Scientist: The target is cytochrome c-552, an electron carrier from Thermus thermophilus, and the binder is a nanobody.

Target: QADGAKIYAQCAGCHQQNGQGIPGAFPPLAGHVAEILAKEGGREYLILVLLYGLQGQIEVKGMKYNGVMSSFAQLKDEEIAAVLNHIATAWGDAKKVKGFKPFTAEEVKKLRAKKLTPQQVLAERKKLGLK

Starting nanobody: QWQLVESGGGLVQAGGSLRLSCTASGRSFSIYGMGWYRQTAGNEREWVAYILLSGSPTYADSVKGRFTISRDNAKNTVYLQMNSLKPEDTAVYYCAAHVRDLYSGNPNNWEMSWGQGTPVTVSS

Predicted starting complex, target first:
């Protein structure tokens, strides 16, 4: 099956192996994923970011970021689920979220039909109450 | 087509300095930023310094105060001035750029592009 840690290698140039990103350039994932997963709809948002990308200004842990995250829609549904499971667990975020369940390929499949732009994904982030 | 070409690596005594350069060339592209990473055998690549097109540099804690990243926008070239080198800085140094090919037709297709690497050895 898909190996989320291996797939994450494609992400580590920006987000680093430790998930800390690069200050001002690429936001951290470690710690922020827990904040996202604590929101109703947070799981879906994370999937949308991988499927459709993200563009526009966000704030993570008090720092502003205004870059572009590419779509990874060329990854299979199982691969997107696997890398999200790696991201959720590698730095302790899932332990901060009550009732965390692994991401599934079915969740990803459902969201492929939405066909959002990266700016529309930013709007989804804002709907969660995230900056 | 698109390439990143590093130069400036070599052997240097501890306490010495080196200046790495990396030039981006090829067809038209948008660049978000450029930076330097390094890798030792058996380990993952580690971020060293990064500079956004908008100009602000940022550094890994291990190199702050010793390394300076700068950019020549006219030449699409980034430099890494490495001072007060330590044996722990020994690695292959890779240039990286976060780019989008303007000919792709997809404005959201950004990726990290890598050079071939330039070895740096710091002897004690």
């Amino acid at each position: 099956q898909a190996d989320g840690a291996k797939i994450y290698a494609q992400c580590a140039g920006c987000h680093q192996q430790n998930g800390q990103g690069i200050p001002g350039a690429f936001p951290p994932l470690a710690g922020h994923v827990a904040e996202i997963l604590a929101k109703e709809g947070g799981r879906e948002y994370l999937i949308l970011v991988l499927l459709y990308g993200l563009q526009g200004q966000i704030e993570v842990k008090g720092m502003k970021y205004n870059g572009v995250m590419s779509s990874f829609a060329q990854l299979k549904d199982e691969e997107i689920a696997a890398v999200l499971n790696h991201i959720a667990t590698a730095w302790g975020d899932a332990k901060k979220v009550k009732g965390f369940k692994p991401f599934t390929a079915e969740e990803v499949k459902k969201l492929r039909a939405k066909k959002l732009t990266p700016q529309q994904v930013l709007a989804e982030r804002k709907k969660l109450g995230l900056k | 087509q698109w390439q990143l070409v590093e130069s400036g690596g070599g052997l240097v005594q501890a306490g010495g300095s080196l200046r790495l350069s990396c030039t981006a060339s090829g067809r038209s592209f948008s660049i978000y930023g450029m930076g330097w990473y390094r890798q030792t055998a058996g380990n993952e690549r580690e971020w060293v310094a990064y500079i956004l097109l908008s100009g602000s540099p940022t550094y890994a804690d291990s190199v702050k105060g010793r390394f300076t990243i700068s950019r020549d926008n006219a030449k699409n070239t980034v430099y890494l001035q490495m001072n007060s080198l330590k044996p722990e800085d020994t690695a292959v140094y890779y240039c990286a750029a976060h780019v989008r090919d303007l000919y792709s037709g997809n404005p959201n297709n950004w990726e990290m592009s890598w050079g071939q690497g330039t070895p740096v050895t710091v002897s004690s």

Where do they meet?

Colleague: Mainly at the target's helical Gly13 and Cys14 and its loops around Ile22 to Phe26 and Val68 to Gln74. All three nanobody binding loops, the CDRs, take part, along with some framework. Numbering is sequential along each chain, not by an antibody scheme. Every structure and effect on binding here is computed rather than measured.

Scientist: With the start as our reference, what does isoleucine in place of Asn108, in CDR3, do?

Colleague: The modelled interaction gets much weaker. Asparagine touches target Pro118 and hydrogen-bonds through its backbone to target Ser70. Isoleucine holds no lasting contact, and the nanobody shifts, so we keep the reference.

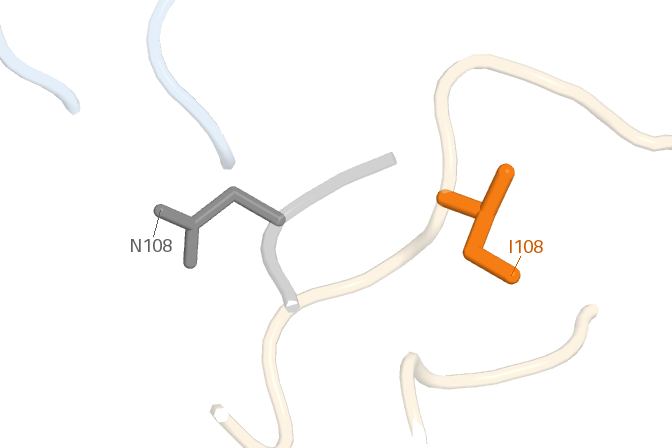
Isoleucine in place of Asn108, with the old binder overlaid on the new pose; close-ups show old side chains gray, new ones orange and any target residues blue. Here and below, any dashes link polar atoms that lie close in one sampled model; the text goes by what most predictions agree on, which may be fewer bonds.

Scientist: And glutamate in place of Tyr50 in CDR2, with histidine in place of Asn109 in CDR3?

Colleague: The modelled interface deteriorates sharply, and the pair is dropped. Tyr50 lies against target Ile22, Ala25 and Phe26, while Asn109 grazes target Ser70. The variant cannot be placed reliably, but a charge probably suits that nonpolar patch poorly.

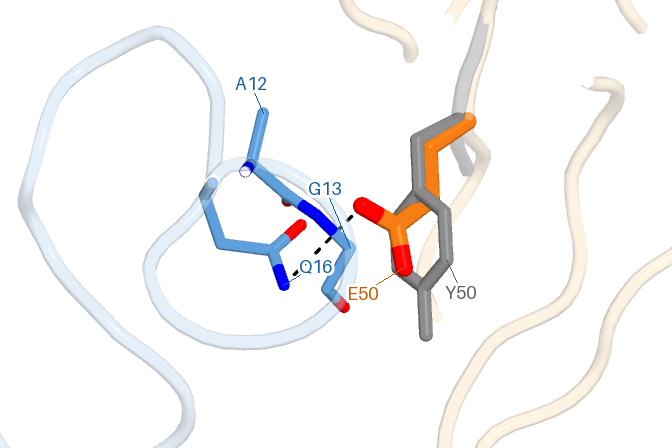
Glutamate in place of Tyr50, with the old binder overlaid on the new pose, near target Ala12, Gly13 and Gln16.

Scientist: What about arginine in place of Ser56 in CDR2 and lysine in place of Met112 in CDR3?

Colleague: This step makes the modelled interaction much weaker, so neither stays. Position 56 has no stable contact either way. Lysine trades methionine's packing against target Phe26 for a hydrogen bond to the backbone of target Gly13, which framework Tyr37 loses. Partly burying a charge may be costly.

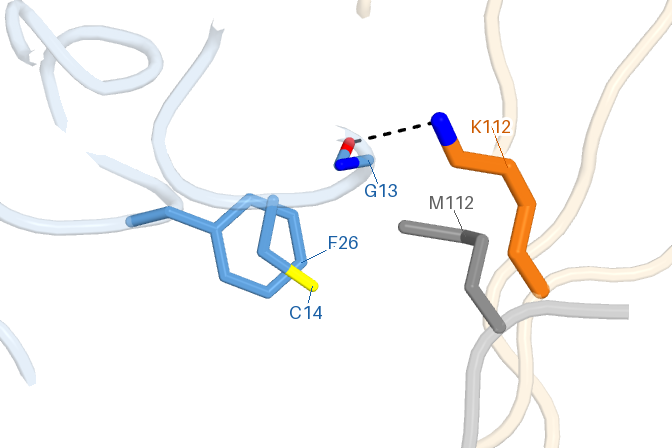
Lysine in place of Met112, with target Gly13, Cys14 and Phe26.

Scientist: Within CDR2, how do valine in place of Tyr50 and phenylalanine in place of Thr58 fare?

Colleague: The modelled interface probably deteriorates, and the reference stands. Phenylalanine covers target Pro23, Gly24 and Ala25, on a loop threonine hardly reaches. Valine, however, only brushes target Ile22 and Phe26, so the new packing may not repay the loss of tyrosine's ring.

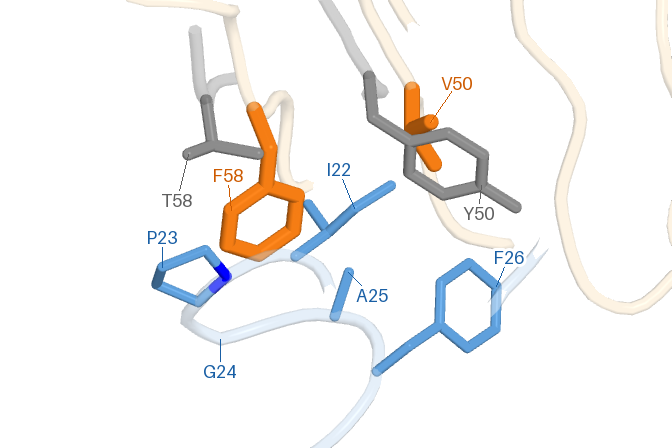
Phenylalanine in place of Thr58 and valine in place of Tyr50, with target Ile22 to Phe26.

Scientist: In CDR3, what follows from valine in place of Trp110 and leucine in place of Met112?

Colleague: A much weaker modelled interaction, so the pair is set aside. Valine retains the backbone hydrogen bond to target Ser70 but loses tryptophan's contact with target Val68. Leucine meets target Gly13 instead of Phe26. Losing the broad ring is a plausible cause, though it isn't isolated.

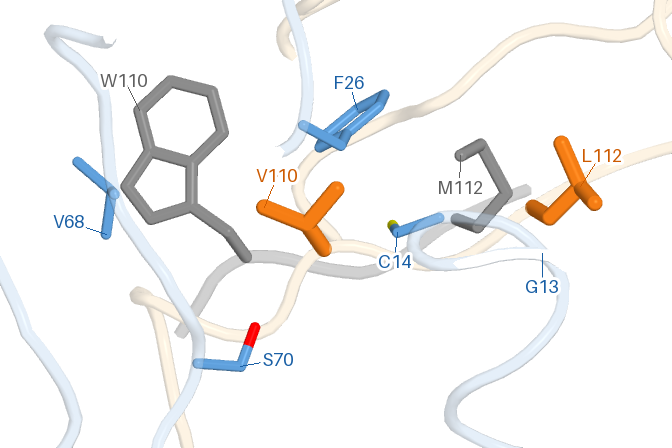
Valine in place of Trp110 and leucine in place of Met112, with target Gly13, Phe26, Val68 and Ser70.

Scientist: What does glutamine in place of Tyr32 do in CDR1?

Colleague: The modelled interface is about as good as before, and the reference stays. Tyrosine hydrogen-bonds to the backbone of target Ala25 and touches Ala25, Phe26 and Gly67; glutamine merely skims target Gly67 and Val68. Those tyrosine contacts apparently bring little net benefit.

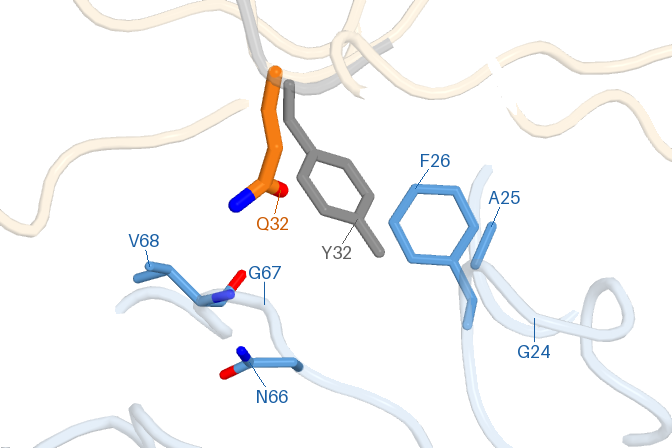
Glutamine in place of Tyr32, with target Ala25, Phe26, Gly67 and Val68.

Scientist: And aspartate in place of Thr58, with glutamine in place of Asn109?

Colleague: The modelled interface deteriorates greatly, and both are discarded. The original residues make only glancing contact, threonine with target Ile22 and Pro23, asparagine with target Ser70. Charge near the nonpolar loop may be unfavorable, but without a dependable pose, contacts cannot settle it.

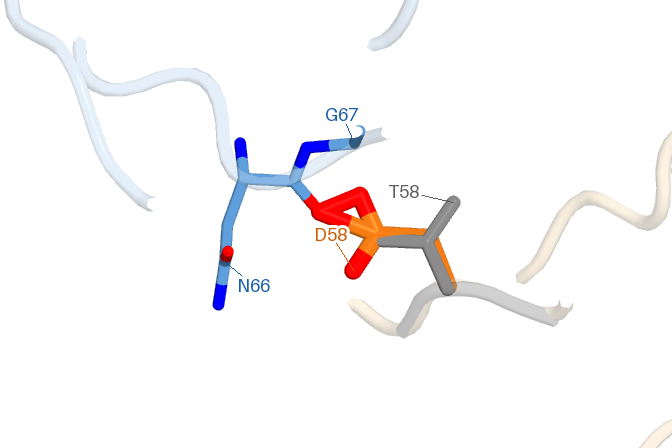
Aspartate in place of Thr58, with the old binder overlaid on the new pose, near target Asn66 and Gly67.

Scientist: How about histidine in place of Trp110 and glutamine in place of Met112?

Colleague: The modelled interaction gets far weaker, leaving the reference unchanged. Histidine preserves contact with target Val68 and Ser70, and glutamine meets target Gly13 rather than Phe26. Meanwhile, binder Asn108 lets go of target Ser70 and Pro118. One or both replaced positions may need more nonpolar surface.

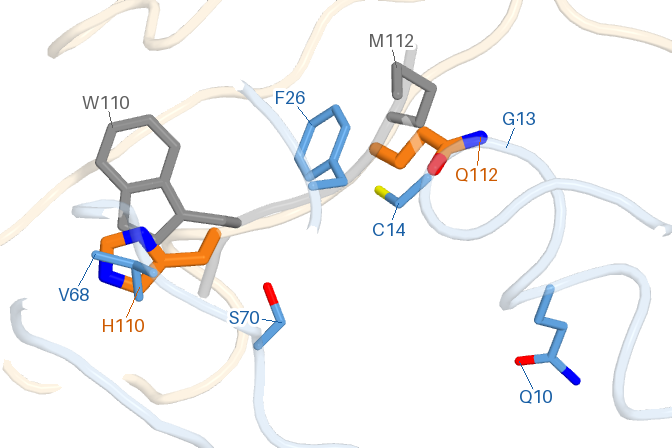
Histidine in place of Trp110 and glutamine in place of Met112, with target Gly13, Phe26, Val68 and Ser70.

Scientist: What happens with histidine in place of Asn109 alone?

Colleague: The modelled interface improves, and this becomes the reference. Where asparagine scarcely reaches, histidine hydrogen-bonds to target Ser70 and the backbone of Ser71, plausibly because its ring can both donate and accept. Binder Asn108 moves its backbone bond to target Ser71, and binder Met112 leaves target Phe26. The result also points to glutamate at 50 as the trouble in the earlier pairing.

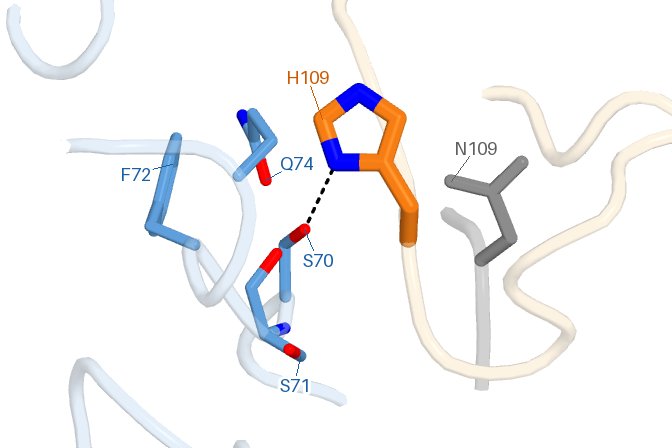
Histidine in place of Asn109, with target Ser70, Ser71, Phe72 and Gln74.

Scientist: From there, what of isoleucine in place of both His98 and Met112, in CDR3?

Colleague: The modelled interaction gets weaker, so neither is kept. Position 112 rests against target Gly13 and Cys14 before and after. His98 spans target Cys14 and Phe26, whereas isoleucine reaches only Cys14, suggesting that a ring fits better.

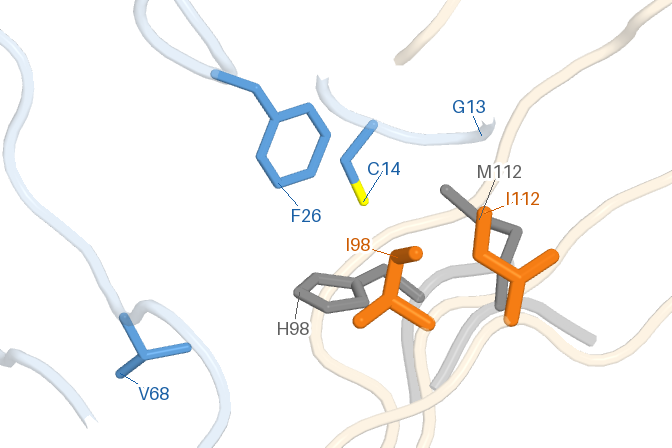
Isoleucine in place of His98 and Met112, with target Gly13, Cys14, Phe26 and Val68.

Scientist: And phenylalanine in place of His98, with leucine in place of Met112?

Colleague: The modelled interface improves slightly, and both enter the reference. Phenylalanine keeps target Cys14 and Phe26 and adds Val68, while leucine matches methionine's contacts. A nonpolar ring seems suited to these hydrophobic neighbors, though this step cannot separate the two replacements.

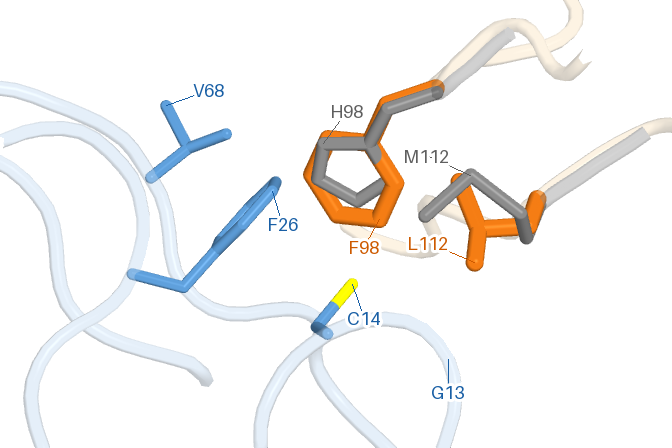
Phenylalanine in place of His98 and leucine in place of Met112, with target Gly13, Cys14, Phe26 and Val68.

Scientist: What does valine in place of Phe98 do?

Colleague: It weakens the modelled interaction, so phenylalanine stays. Valine loses target Val68 and only grazes Cys14 and Phe26, and binder Leu112 also loses target Cys14. Valine is probably too short to bridge this patch.

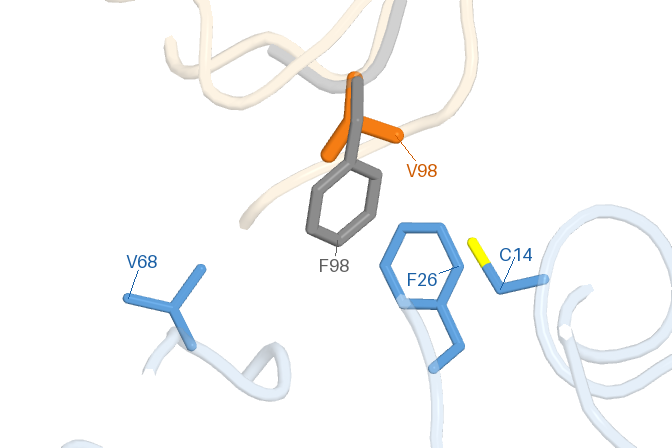
Valine in place of Phe98, with target Cys14, Phe26 and Val68.

Scientist: Elsewhere in CDR3, how do tyrosine in place of Asn106 and phenylalanine in place of Asn108 fare?

Colleague: The modelled interaction holds roughly steady, and both asparagines remain. Tyrosine exchanges a hydrogen bond to target Ser71 for contact with Gln74. Phenylalanine keeps target Pro118 and the backbone bond to Ser71, adding Gly53, Gln55 and Val68. However, binder His109 loses its hydrogen bonds, so gains and losses may cancel. Bulk alone seems not to explain the earlier isoleucine result at 108.

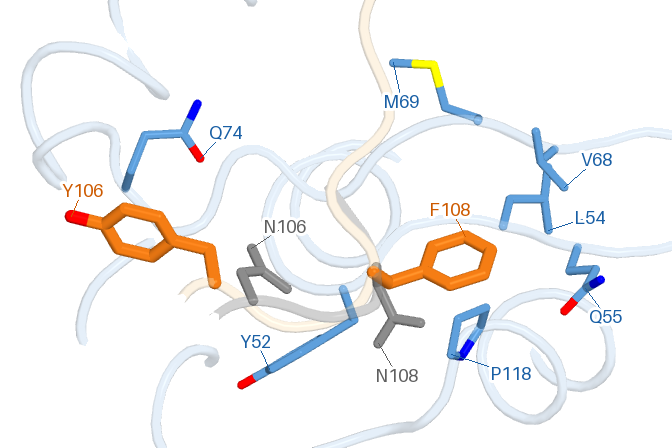
Phenylalanine in place of Asn108 and tyrosine in place of Asn106, with target Gln55, Val68, Gln74 and Pro118.

Scientist: And asparagine in place of Tyr32, with valine in place of Thr58?

Colleague: The modelled interaction gets stronger, and both join the reference. Asparagine gives up tyrosine's packing against target Phe26, Gly67 and Val68, just brushing Val68. Valine loses the hydrogen bond threonine now makes to the backbone of target Pro23, and lightly touches Ile22 and Pro23. These thinner contacts don't explain the gain.

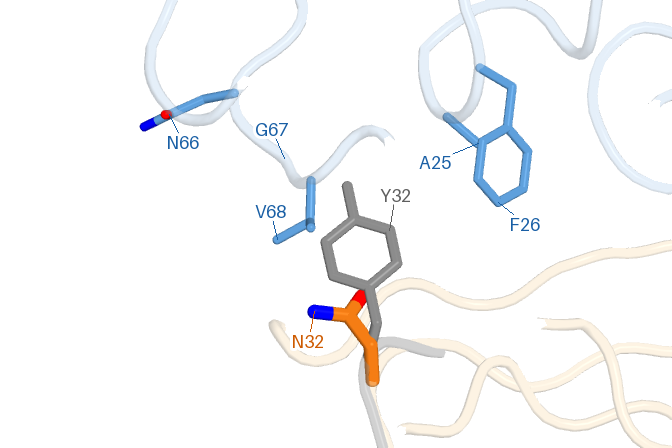
Asparagine in place of Tyr32, with target Ala25, Phe26, Gly67 and Val68.

Scientist: Which design is best overall?

Colleague: That one, carrying Asn32, Val58, Phe98, His109 and Leu112. Its modelled interface is confidently placed and greatly improved over the start.

Best design: QWQLVESGGGLVQAGGSLRLSCTASGRSFSINGMGWYRQTAGNEREWVAYILLSGSPVYADSVKGRFTISRDNAKNTVYLQMNSLKPEDTAVYYCAAFVRDLYSGNPNHWELSWGQGTPVTVSS

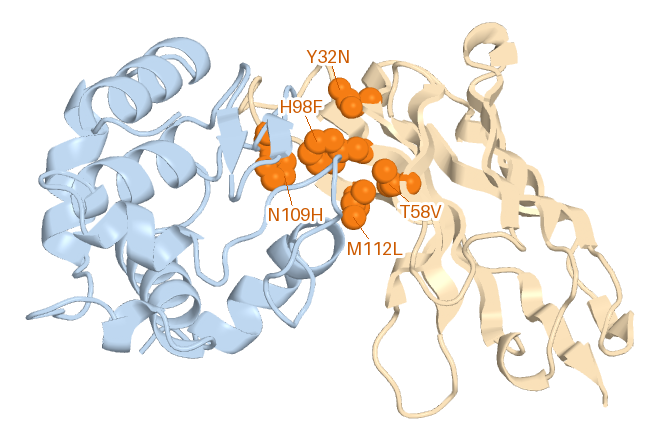
The whole final complex, with the target pale blue, the binder pale orange and side chains that differ from the start as orange spheres.

Scientist: So what does this target want from a binder?

Colleague: The predictions favor nonpolar packing bordered by hydrogen bonds. On the binder, that means an aromatic ring at 98 against target Cys14 and Phe26, Trp110 over target Val68, and leucine or methionine at 112 beside target Gly13. Binder Trp47 and Tyr50 cover the target loop from Ile22 to Phe26.

For hydrogen bonds, they favor histidine at 109 facing target Ser70 and Ser71, supported by binder Asn106 and the backbones of 108 and 110, while framework Tyr37 bonds to target Gly13. Position 32 needs no large ring.

They argue against valine at 98 and isoleucine at 108. Less certainly, because those replacements come in pairs, they disfavor charges at 50, 58 and 112, and smaller side chains at 50 and 110.